# Nanobody substitutions against a helix-turn-helix regulator

The surface this nanobody covers combines helix, strand and loop, with lysines and arginines lying among aromatic and aliphatic side chains. It belongs to a helix-turn-helix transcriptional regulator from Enterobacteriaceae, of which the sequence below may be a single domain.

Target: MRPVHFSRYQLETAMSDTLMPITDVCAATGYKKPTIYEWMRDGKFPRPVKIGRSVRWPSSEVDAWIKDKITSCPRSGQQ

Starting nanobody: EVQLVESGGGVVQPGGSLRLSCVASRIDVEDDAMAWYRQTPGNQRDWLATIEDDGGLSYADSVKGRFTVSRDNAKNTVYLQMNSLRPEDTALYYCRDLFFDYWGQGTLVTVSS

Every structure and outcome here reflects a prediction model's reading of the interface rather than an experiment. Residues are numbered sequentially along each chain, not by an antibody scheme. Each candidate carries a substitution in the binder and is compared with the reference, the best design so far.

## A33V

Binder A33, in CDR1, rests against target Y37. Changing it to valine is predicted to improve binding, and this candidate becomes the reference. V33 meets the same ring, probably covering it more fully with its extra methyl groups, although binder E52 loses contact with target K33.

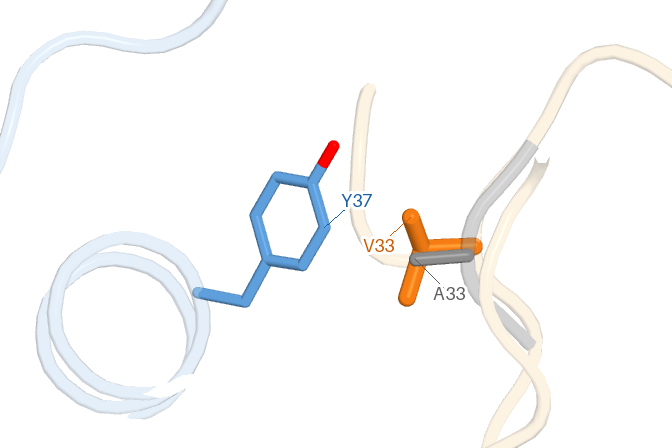
A33V beside target Y37, with the old side chain gray, the new one orange and the target blue. The close-ups each come from a single predicted structure, whose polar contacts are dashed; a bond that most other predictions lack is treated as absent in the text.

## L98F

In CDR3, L98 lies against target Y37, M40 and R41, and its backbone hydrogen-bonds to target R47. With phenylalanine here, the candidate ranks far lower. The model cannot place it with confidence, so crowding by the larger, rigid ring is only a possible explanation.

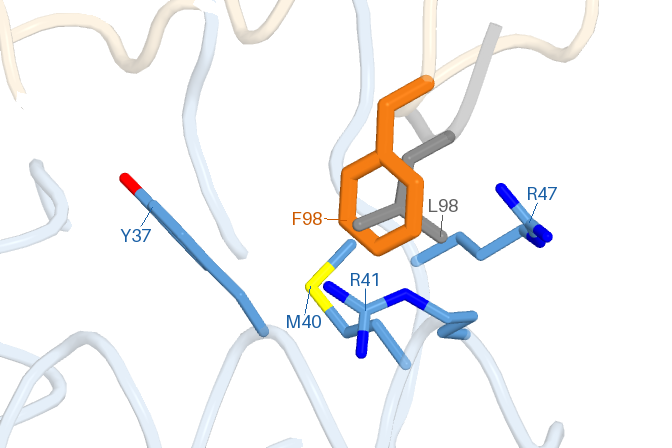
L98F among target Y37, M40, R41 and R47.

## L98R

Arginine replaces the same leucine, which touches target Y37, M40 and R41. The substitution is expected to reduce affinity greatly. No reliable binding geometry emerges, but a long cation plausibly suits neither the nonpolar contacts nor the nearby target arginines.

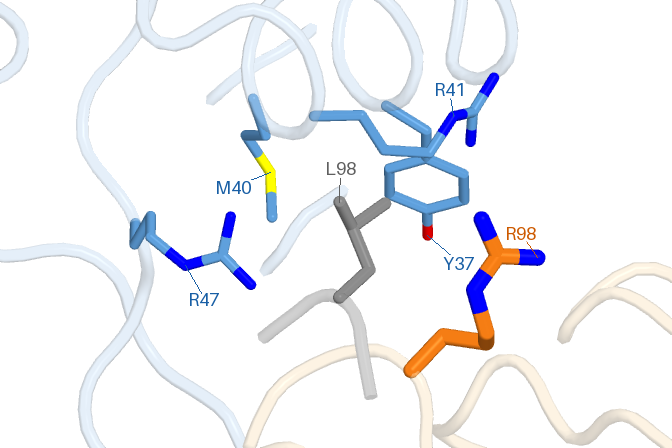
L98R with target Y37, M40, R41 and R47.

## D101L

D101 of CDR3 lies against target R47 and forms a salt bridge with it. On changing to leucine, the modelled interface deteriorates sharply. L101 still touches R47 but cannot pair with its charge, the likely source of the penalty. Binder R96 also loses its hydrogen bond to target R41, and binder L98 its contact with target Y37. A new salt bridge from binder D28 to target R53 does not compensate.

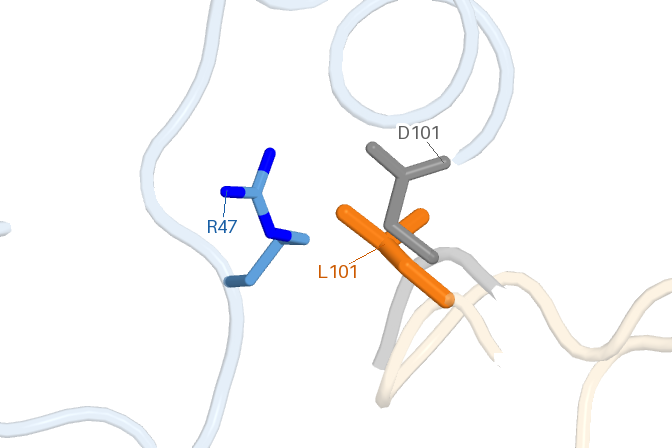
D101L next to target R47.

## E52D

E52, a CDR2 residue touching target Y37, is shortened to aspartate. The candidate ranks higher and takes over as the reference. D52 keeps the tyrosine contact, while binder D28 gains a salt bridge to target R53. The shorter acid may let the loops settle more favorably, though its own contacts do not explain the gain.

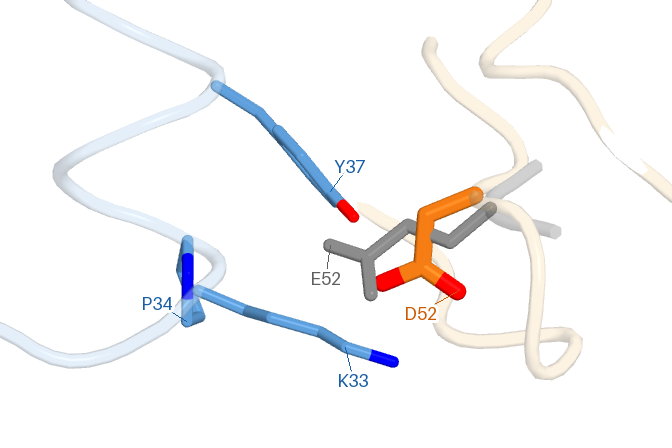
E52D with target K33, P34 and Y37.

## L98I

Isoleucine takes the place of L98 beside target Y37, M40 and R41. This is expected to enhance affinity and is carried forward. I98 gives up Y37 but retains M40, R41 and the backbone hydrogen bond to R47, and binder F100 now reaches target P48. Branching nearer the backbone may seat CDR3 better while preserving its hydrophobic character.

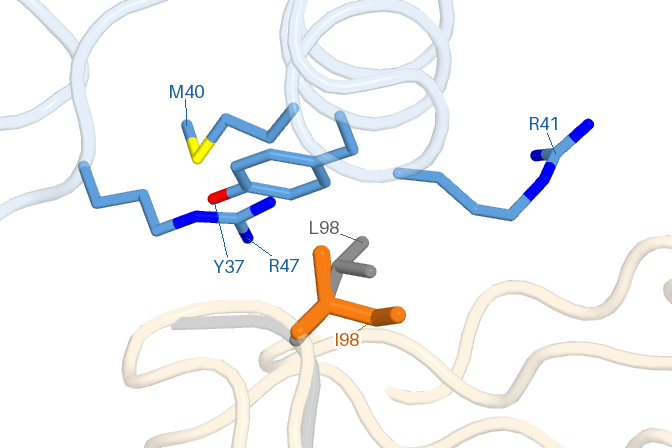
L98I amid target Y37, M40, R41 and R47.

## D53H

D53 in CDR2 forms a salt bridge with target K33, and both touches and hydrogen-bonds to target Y37. Histidine here is predicted to impair binding. Only the hydrogen bond survives, and the binder's own framework Y37 loses contact with target R41. A mostly neutral imidazole is presumably a poorer partner for the lysine than a carboxylate.

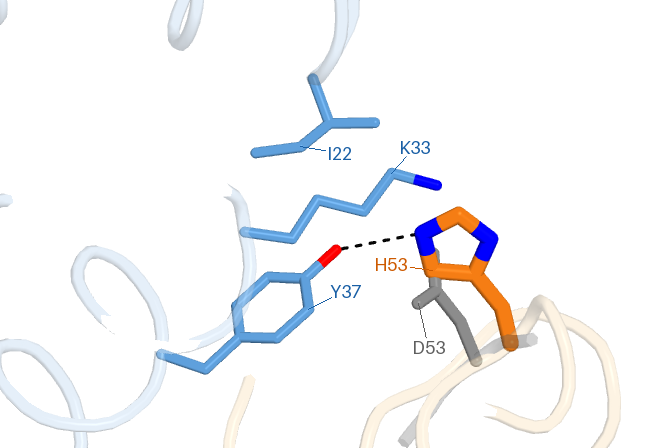
D53H near target I22, K33 and Y37.

## T50V

T50 of CDR2, which only grazes target R41, becomes valine. Predicted binding is essentially unchanged, so the reference keeps threonine. V50 makes no consistent contact with the target, suggesting that exchanging a hydroxyl for a methyl matters little here.

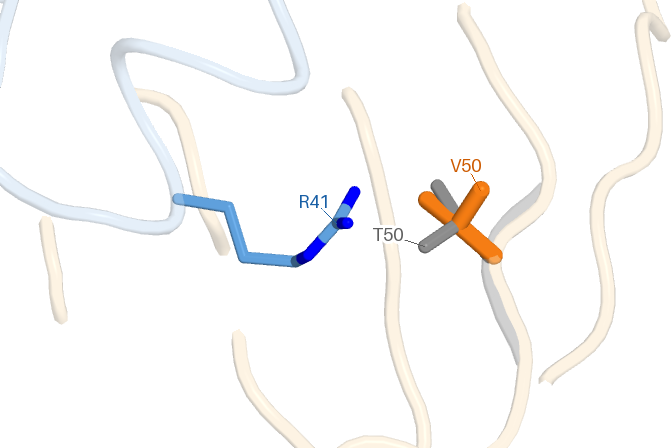
T50V and target R41.

## D54N

Asparagine replaces D54, another CDR2 salt-bridge partner of target K33. The candidate ranks about level with the reference and is not adopted. N54 hydrogen-bonds to the lysine, which may stand in for the ion pair.

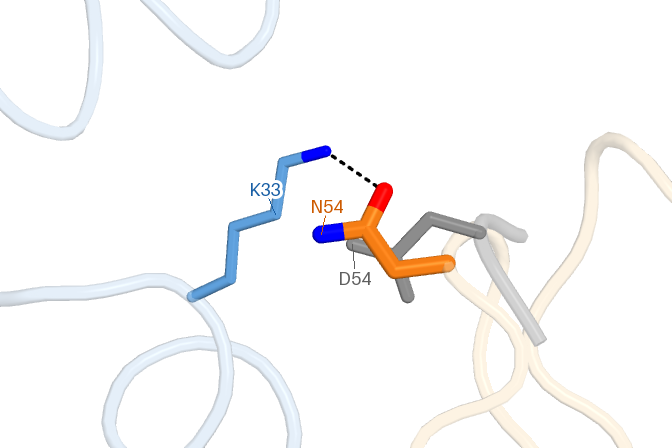
D54N beside target K33.

## D54Q

The same aspartate, paired with target K33, now becomes glutamine. Expected affinity holds steady, and D54 stays. Q54 simply rests against the lysine. Since both amides are tolerated, the charge at 54 appears dispensable, perhaps because binder D53 already pairs with K33.

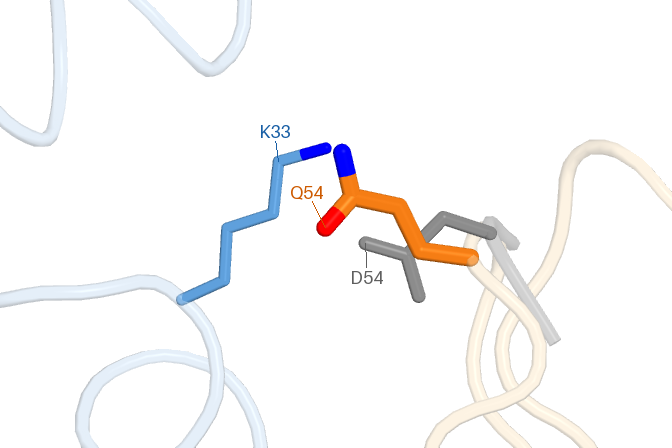
D54Q beside target K33.

## F99Q

F99 in CDR3 nestles among target Y37, M40, P48, V55 and W57. Substituting glutamine is predicted to diminish binding severely. Q99 retains only M40 and P48, while contacts of binder Y37 with target R41 and of binder D53 against the ring of target Y37 also disappear. A flexible polar amide probably cannot fill this hydrophobic pocket as a phenyl ring does.

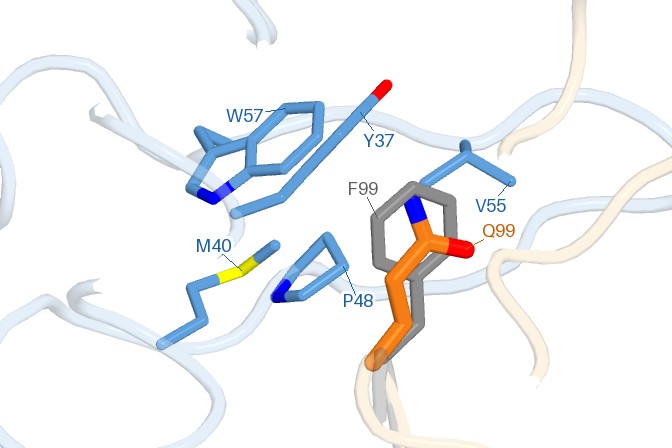
F99Q with target Y37, M40, P48, V55 and W57.

## R26D

R26 in CDR1, in marginal contact with target K50, has its charge reversed by aspartate. The modelled interface is neither better nor worse, and the reference stands. D26 remains just as peripheral, which likely explains the indifference. Elsewhere, binder R96 comes to rest against target R41 as binder Y37 loses that contact.

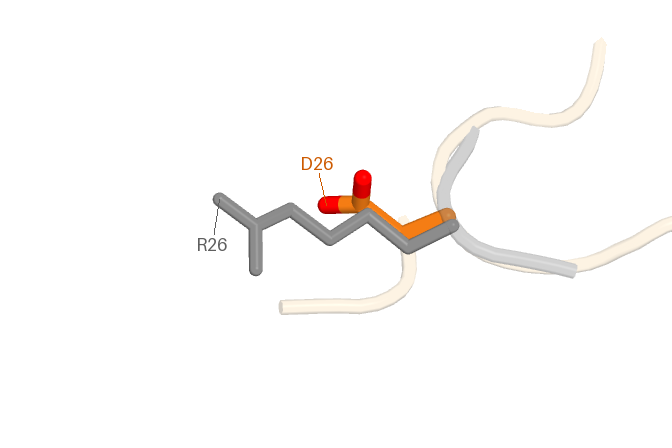
R26D, with no target residue near enough to be drawn.

## I98D

I98 contacts target M40 and R41 and hydrogen-bonds through its backbone to target R47. With aspartate instead, the candidate ranks lower. D98 scarcely reaches these residues, although binder D32 gains a salt bridge to target K50. Even beside arginines, this position seems to need nonpolar fit more than an opposite charge.

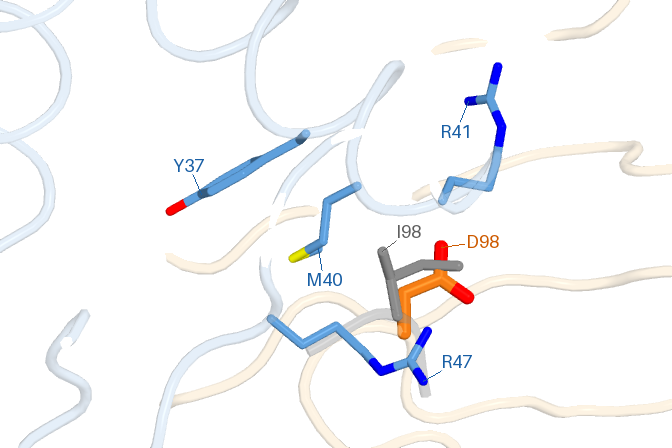
I98D with target Y37, M40, R41 and R47.

## R96F

R96 of CDR3 hydrogen-bonds to the backbone of target R41 while sitting near the positive charge of target R47. Phenylalanine in its place is expected to reduce affinity. F96 merely brushes both residues. Its ring cannot donate the hydrogen bond, a loss that apparently outweighs any relief from repulsion.

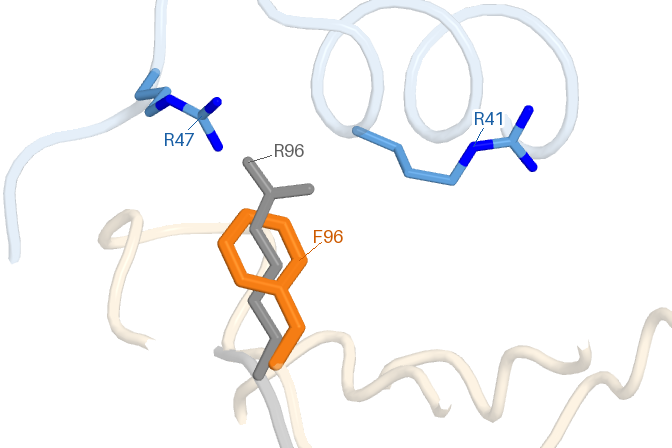
R96F near target R41 and R47.

## D28T

In the current reference, D28 of CDR1 forms a salt bridge with target K50. Threonine leaves the ranking much the same and is not kept. T28 loses that bridge and only skims target R53. The aspartate's partner varies between models, hinting that its pairing is loose and contributes little.

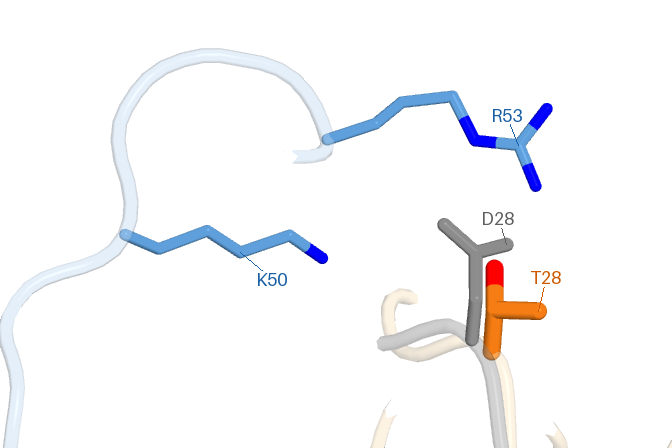
D28T with target K50 and R53.

## R96E

Glutamate replaces R96, which bonds to the backbone of target R41 and lies close to target R47. This is predicted to impair binding heavily. E96 does form a salt bridge with R47, but like phenylalanine it cannot donate a hydrogen bond to a backbone carbonyl. It might also repel binder D101, though the contacts alone do not explain the size of the drop.

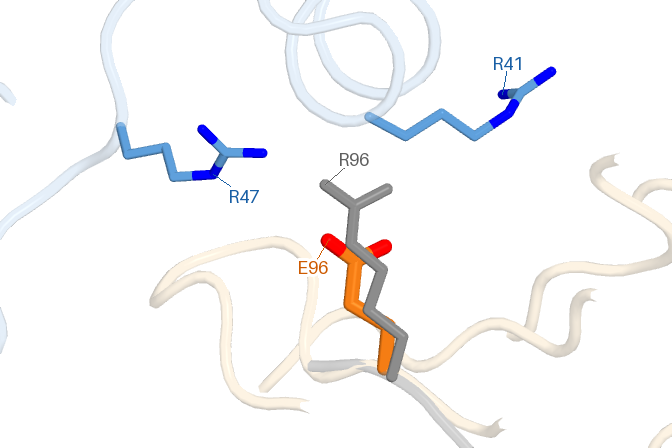
R96E near target R41 and R47.

## A33V/E52D/L98I

The best design overall combines A33V/E52D/L98I. It ranks far higher than the starting nanobody, and its interface is predicted with confidence.

Final nanobody: EVQLVESGGGVVQPGGSLRLSCVASRIDVEDDVMAWYRQTPGNQRDWLATIDDDGGLSYADSVKGRFTVSRDNAKNTVYLQMNSLRPEDTALYYCRDIFFDYWGQGTLVTVSS

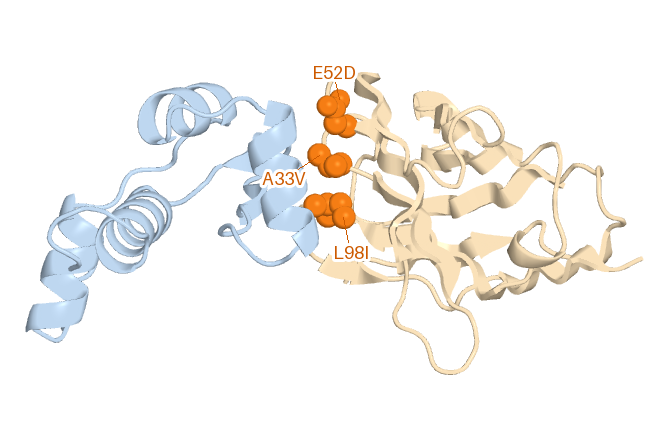
The final complex, with the target pale blue, the binder pale orange and the A33V/E52D/L98I side chains as orange spheres.

## What this target wants from a binder

The predictions favor an interface centered on CDR3. Binder F99 supplies an aromatic ring for the pocket of target Y37, M40, P48, V55 and W57. Position 98 prefers a medium aliphatic side chain, with isoleucine ahead of leucine. Around them, the models favor arginine at 96 for the backbone of target R41, and aspartates at 101 and 53 for target R47 and K33 respectively. Against target Y37, they prefer valine at 33 and the shorter acid at 52.

Binder positions 26, 28, 50 and 54 tolerate the substitutions tried, without predicted benefit. The changes to avoid are a bulky ring or a charge at 98, a polar amide at 99, and loss of the acids at 53 and 101 or the arginine at 96. Although this surface is rich in positive charge, adding an acid at 26, 96 or 98 brings no predicted gain, so the models appear to reward charge pairing only where shape and hydrogen bonding are also satisfied.